# Side-chain replacements in a minibinder against Klebsiella lysozyme

This site on Klebsiella lysozyme asks a binder to cover nonpolar surface while accommodating the charges around it. A helix presents aliphatic side chains and threonines, a neighbouring loop adds aromatic rings, and glutamates and arginines lie among them. Shielding hydrocarbon from water is generally favourable, whereas burying a charge without a partner is costly.

Target sequence: MSPITPSLSPQGLDFIKRTQGLALAPYRDESGLRVIGYGHVLNDYETFNHFTREIAETLLTVDLVQCQRQLKRNLRVRLNPSQYDALVSLAFSCGPASPELDIVLTHLNHQRFAEALTAWENIRSGHEQRREECARFKATTD

Starting binder, 64 residues: SEKEEEQEEGEFILPFVKKQVKKDGGKMRDLLIRVFRKFLESFLNEGDEEDLAFIDSQMEKLKR

This is the structural model for those sequences.
């Protein structure tokens, strides 16, 4: 058995796609960042009128592999697939430099799962998504 | 080693990105190239001669 689940499950991917939503034209998110596809952040000089779904999914694939790589470097506890999928969703949503993510990871790495979930549920950005992630993290699966 | 695993991960992603690069030109192609390079840089060190050579090799394969 590997110490950490190596990749996001299809169910986790579907969850991320649903919660991020698909934008085929750029828009500004709550932070003022220009975003397109499934939450891909554009540089200021990148101007586009329209993306295809195929481009959005290619970008998501790369972004999620990068996200998971960074997450695995900072995660030191074993998680089951549902727990890992939920954590990837949080990490992808918050970004790698998020103080909120750091707090959750610190608790998880000390096996303080209840405290991790309390911190997770109290993250103000994307509150409903945080609750859904926590529900998935708590779900018992074999 | 960890460095070999990181390079293998980059090699694994290349075909997915290249498929789309072949289909798109102009600004879209430039975006995909930038995203892939940034992906490689996220776990490799450009100051490391071996990592830089690997990044350059992957970028050549992508653009070919």
């Amino acid at each position: 058995m590997s110490p950490i689940t190596p990749s996001l499950s299809p169910q986790g991917l579907d969850f991320i796609k649903r919660t991020q939503g698909l934008a085929l034209a750029p828009y500004r998110d709550e932070s003022g960042l220009r975003v397109i596809g499934y939450g891909h952040v554009l540089n200021d000089y990148e101007t586009f009128n329209h993306f295809t779904r195929e481009i959005a999914e290619t970008l998501l694939t790369v972004d999620l592999v990068q996200c998971q790589r960074q997450l695995k470097r900072n995660l030191r506890v074993r998680l089951n697939p549902s727990q890992y999928d939920a954590l990837v969703s949080l990490a992808f949503s918050c970004g790698p430099a998020s103080p909120e993510l750091d707090i959750v990871l610190t608790h998880l790495n000390h096996q303080r799962f209840a405290e991790a979930l309390t911190a997770w549920e109290n993250i103000r950005s994307g509150h409903e998504q945080r609750r859904e992630e926590c529900a998935r993290f708590k779900a018992t699966t074999d | 080693s960890e460095k070999e695993e990181e390079q293998e991960e980059g090699e694994f992603i290349l075909p997915f990105v290249k498929k789309q690069v072949k289909k798109d030109g102009g600004k879209m192609r430039d975006l995909l190239i930038r995203v892939f390079r940034k992906f490689l840089e996220s776990f490799l060190n450009e100051g490391d001669e071996e990592d830089l050579a690997f990044i350059d090799s992957q970028m050549e394969k992508l653009k070919r």

All structures and outcomes here are computed rather than measured, with binding predicted from how a model rates the interface. Each step makes replacements in the baseline, the best binder up to that point, and is compared with it.

## 1. E6S/V17A/R34P

E6S/V17A/R34P scores below the starting design. In that design's first helix, E6 forms a salt bridge with target R69 and V17 grazes target T58 and V62, while R34 in the second helix pairs with target E46. The model cannot place the variant reliably. Lost charge pairs and a helix-disrupting proline are plausible causes, but their effects cannot be separated.

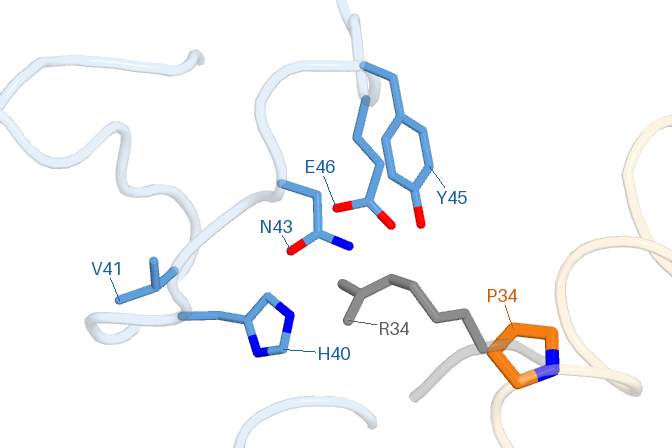
R34P, with the variant laid onto the earlier pose, shows the old side chain in gray, the new one in orange and target residues including N43, Y45 and E46 in blue. Dashes in these pictures mark polar contacts in a single prediction; the text goes by what most predictions agree on, which may be fewer bonds.

## 2. S42H

S42H is predicted to bind worse. The serine, in the second helix, rests against target Q66, and the histidine variant has no dependable pose. An imidazole ring may be too bulky for this spot.

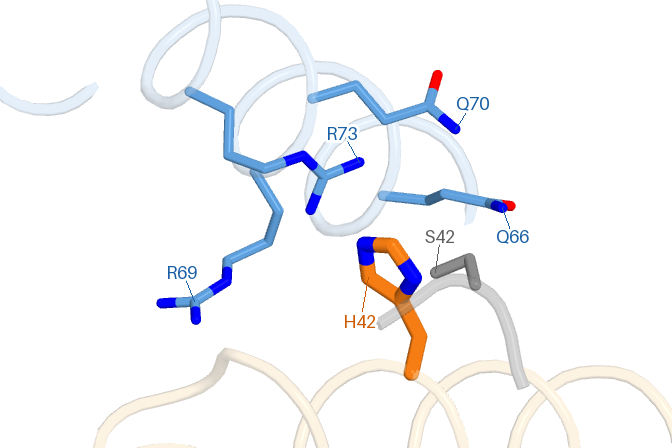
S42H beside target Q66, R69, Q70 and R73.

## 3. R34V

R34V is predicted to be harmful. The arginine lies against target N43 and E46 and balances the charge of the latter. With valine, the docking is uncertain, perhaps because a short, branched hydrocarbon offers neither reach nor a polar group.

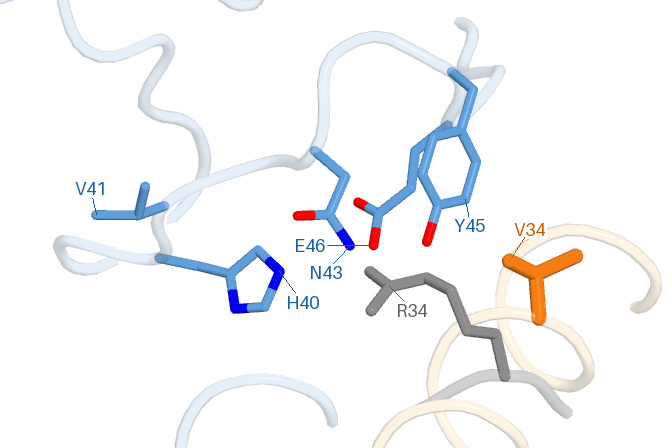
R34V near target H40, N43, Y45 and E46.

## 4. L32V

L32V makes binding less likely, by the model. L32, in the second helix, only brushes target I55, T58 and L59, yet the variant lacks a convincing pose. Such light contacts explain little, although valine's lower helix propensity could matter.

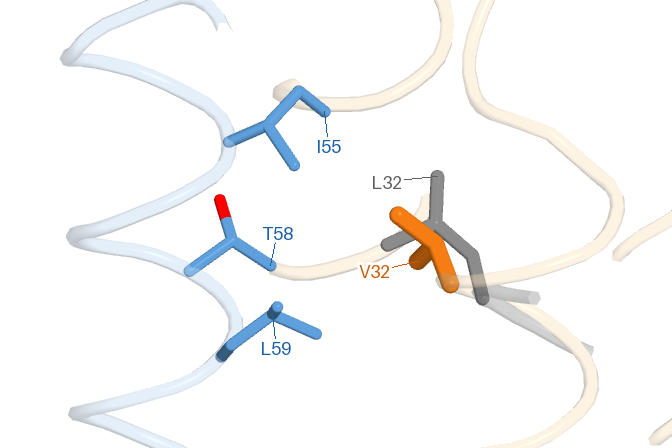
L32V with target I55, T58 and L59.

## 5. I13L/F16Q/F43E

I13L/F16Q/F43E scores below the baseline. In the first helix, I13 meets target V65 and F16 skims target T58; in the second, F43 lies against target R69. No reliable complex emerges for the variant. Exchanging two rings for polar groups may cost packing, but no single replacement can be blamed.

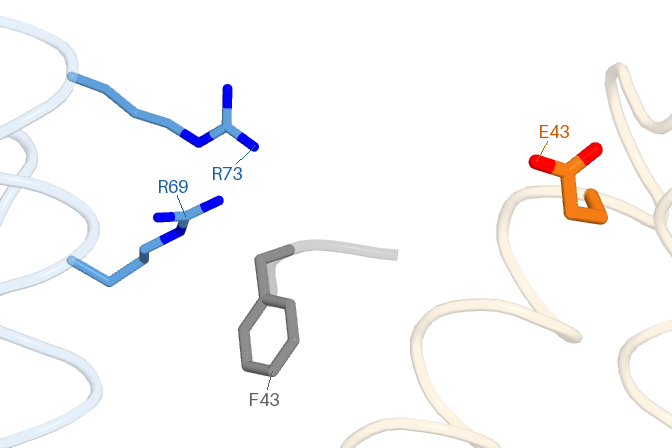
F43E near target R69 and R73, with the variant laid onto the earlier pose.

## 6. R34Y

R34Y scores about level with the baseline, so arginine stays. The binder adopts a different pose, without the arginine's salt bridge. The tyrosine hydrogen-bonds to target H40 and E46 and also presses against target F48 and L59. Set beside the valine result, this suggests that a long side chain with a polar tip can serve here even without a charge.

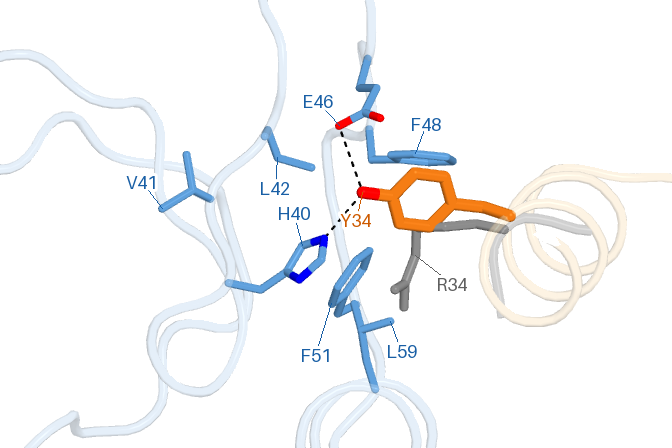
R34Y among target H40, E46, F48 and L59, with the old binder laid onto the new pose.

## 7. V17F

V17F is predicted to bind more weakly. The valine makes only glancing contact with target T58 and V62, and the variant cannot be positioned with confidence. The ring may crowd either the target helix or the binder's own core.

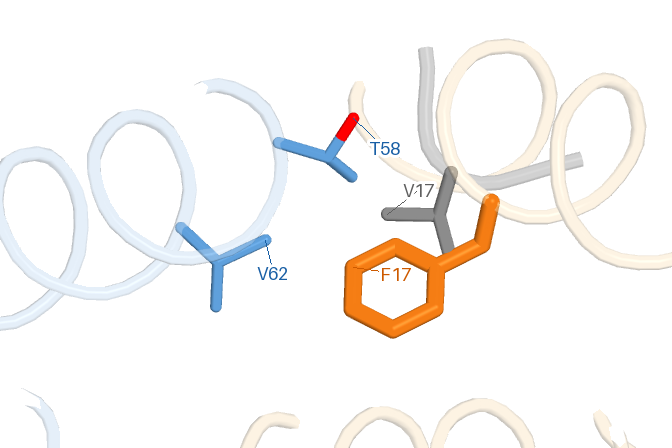
V17F next to target T58 and V62.

## 8. L31F

L31F is predicted to bind far more tightly and becomes the baseline. The leucine, in the second helix, touches target F48 and F51. Phenylalanine keeps these partners and extends to target L42, E46 and L59, so the broad ring probably fills this largely nonpolar patch more completely. Elsewhere, binder E5 gains a salt bridge with target R69 and binder R34 meets target Y45, while binder V35 loses contact with target H40 and V62.

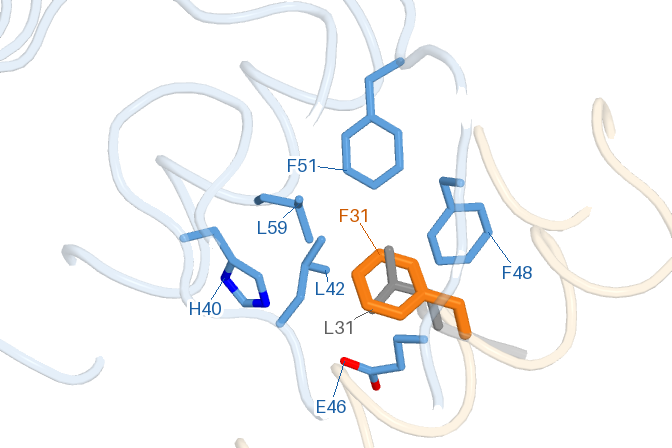
L31F among target L42, E46, F48, F51 and L59.

## 9. F16L

F16L scores far below the new baseline. F16 hardly reaches target T58, and the leucine variant yields no trustworthy pose. The interface contacts do not account for so large a drop.

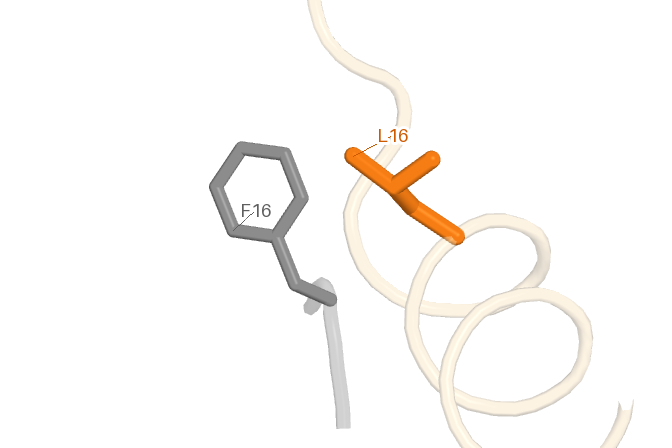
F16L, with the variant laid onto the earlier pose and no target residue close enough to draw.

## 10. D24N

D24N is predicted to be helpful and is carried forward. The position lies in the loop between the binder's first two helices, where both side chains only graze target I55. Contacts leave the gain unexplained; one possibility is that losing a negative charge eases repulsion from target E54.

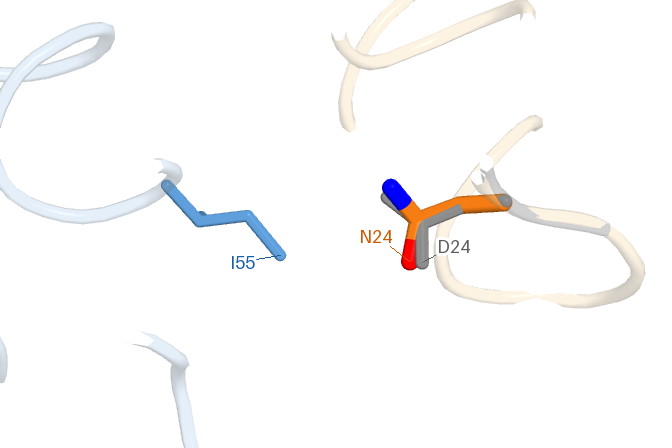
D24N beside target I55.

## 11. R64A

R64A is predicted to be harmless, but brings no gain and is not kept. Neither side chain makes lasting contact with the target from the binder's C-terminus, which fits the unchanged outcome.

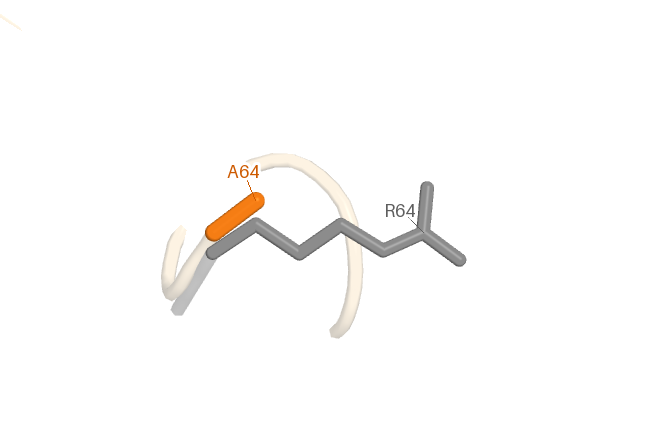
R64A, with no target residue near enough to draw.

## 12. F43Q

F43Q scores about the same as the baseline, which stays in place. Both side chains lie against target R69, although the variant lacks the backbone hydrogen bond from this position to target R73. An aromatic ring appears dispensable here.

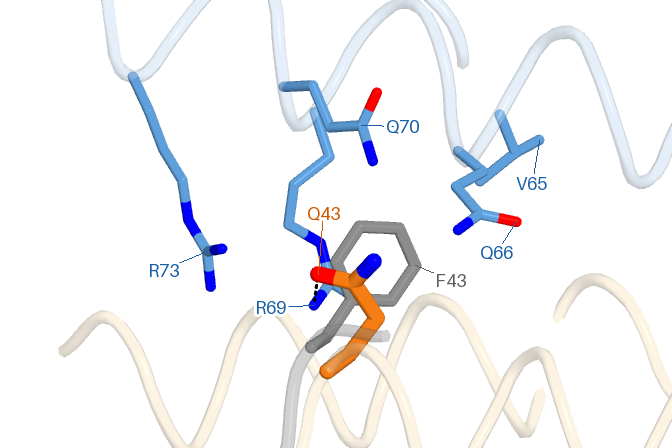
F43Q near target Q66, R69, Q70 and R73.

## 13. E6A/F16L/F43Q

E6A/F16L/F43Q is predicted to bind far better, and all three replacements enter the baseline. Binder E6 rests on target R69 and, by this stage, pairs with target R73, whereas alanine merely brushes R69. Binder L16 lightly touches target T58 and T61. Binder Q43 preserves both the packing against target R69 and the backbone hydrogen bond to R73. New contacts appear elsewhere: binder E2 meets target R73, binder E9 meets target I4, and binder R34 hydrogen-bonds to target Y45.

The gain belongs to the combination. F43Q alone is neutral, F16L alone scores far below an earlier baseline, and E6A is not tested alone. A subtle resettling of the first helix could be responsible.

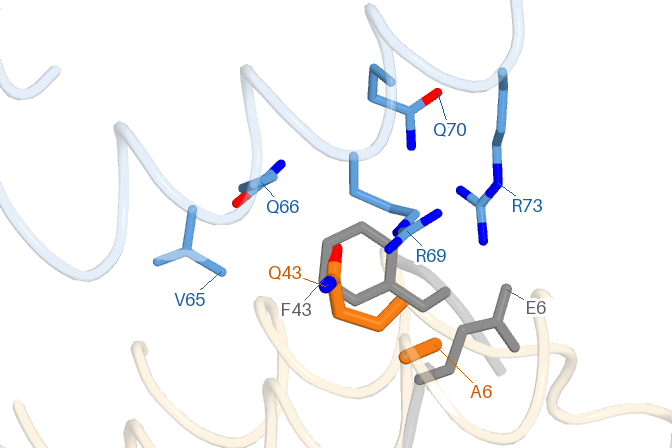
F43Q and E6A with target V65, Q66, R69, Q70 and R73.

## 14. F39W

F39W is much less likely to bind, by the model. From the second helix, either ring covers target V62, V65 and Q66. With tryptophan, however, binder I13 loses target T61, binder S42 loses target Q66, and the hydrogen bond from binder R34 to target Y45 disappears. The larger indole may prop the two surfaces apart.

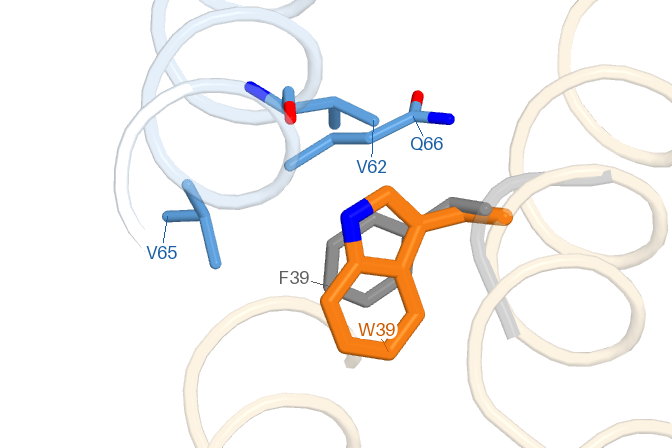
F39W against target V62, V65 and Q66.

## 15. E8A/Q20L/D56N

E8A/Q20L/D56N leaves predicted binding about unchanged and is not adopted. In the first helix, L20 keeps glutamine's contacts with target E54 and T58 and adds I55, while A8 gives up a faint touch on target I4. Position 56, in the third helix, has no steady target partner either way. Binder E2 gains a salt bridge to target R69 and binder K27 reaches target F48, but binder E9 leaves target I4 and binder R34 loses its hydrogen bond to target Y45. These shifts may cancel.

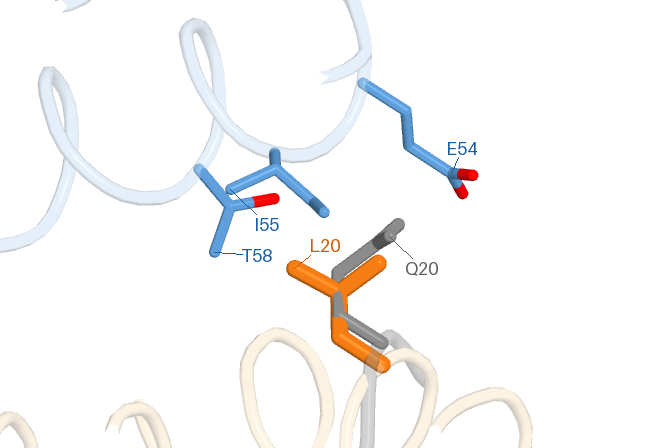
Q20L beside target E54, I55 and T58.

## 16. F31Y

F31Y scores on a par with the baseline, and phenylalanine is retained. Tyrosine still contacts target L42, E46 and F48 and adds a hydrogen bond to H40, but gives up F51 and L59. Binder K27 gains target F48, while binder R34 parts from target Y45. The new polar bond plausibly offsets some of the lost packing.

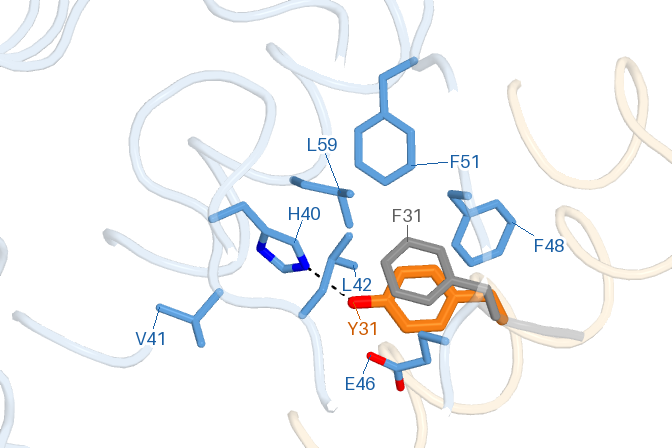
F31Y among target H40, L42, E46, F48, F51 and L59.

## 17. Q20Y/M28I/F39A

Q20Y/M28I/F39A is predicted to bind far more weakly. Binder Y20 keeps its packing against target E54 and T58 and adds hydrogen bonds to both. In the second helix, I28 retains methionine's partners, target F48, F51 and I55, but A39 scarcely reaches target V62, Q66 and R69. The first helix loses packing against target I4, T61 and R73, although binder K27 and V35 gain target F48 and V62, respectively. Removing the ring at position 39 is a likely cause, though this step does not isolate it.

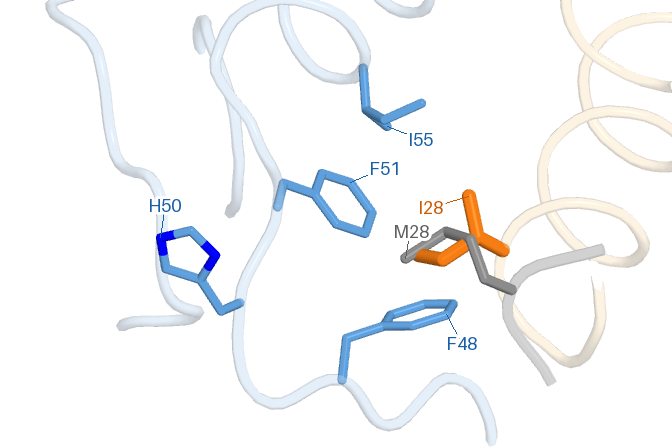
M28I near target F48, H50, F51 and I55.

## The best design and what the target wants

The best design is the one from step 13. It carries E6A/F16L/D24N/L31F/F43Q and scores far above the start.

Final sequence: SEKEEAQEEGEFILPLVKKQVKKNGGKMRDFLIRVFRKFLESQLNEGDEEDLAFIDSQMEKLKR

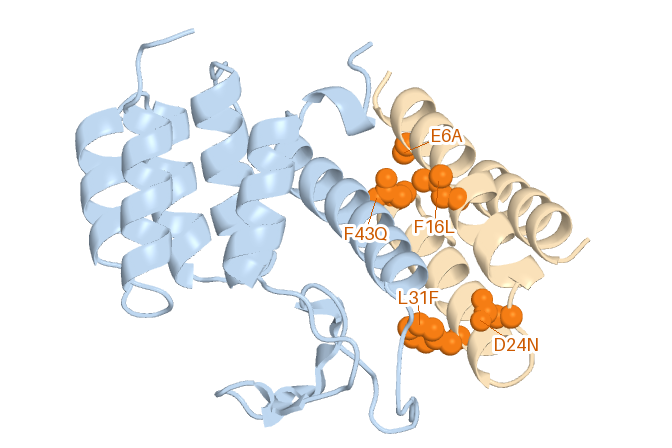
The whole final complex, with the target in pale blue, the binder in pale orange and side chains that differ from the start as orange spheres.

The predictions favor a nonpolar centre built on the binder's second helix. Position 31 suits an aromatic ring against the target patch of L42, F48, F51 and L59, with phenylalanine and tyrosine about equal. Position 39 suits phenylalanine over target V62, V65 and Q66. Binder I13, M28 and V35 extend this surface in the model, though none is tested alone.

Around that centre, the modelled interface is polar. Binder E2, E5 and E9 pair with the target's R69 and R73 patch, binder K23 pairs with target E54, and binder K27 hydrogen-bonds to target T47. The predictions favor a long, polar-tipped residue at 34 facing target E46, serine over histidine at 42, and asparagine over aspartate at 24, while 43 accepts glutamine or phenylalanine.

They disfavor valine at 32 or 34, phenylalanine at 17, tryptophan at 39 and, less certainly, alanine at 39. Leucine at 16 scores well only alongside other replacements, so it is best judged in the combination in which it will be used.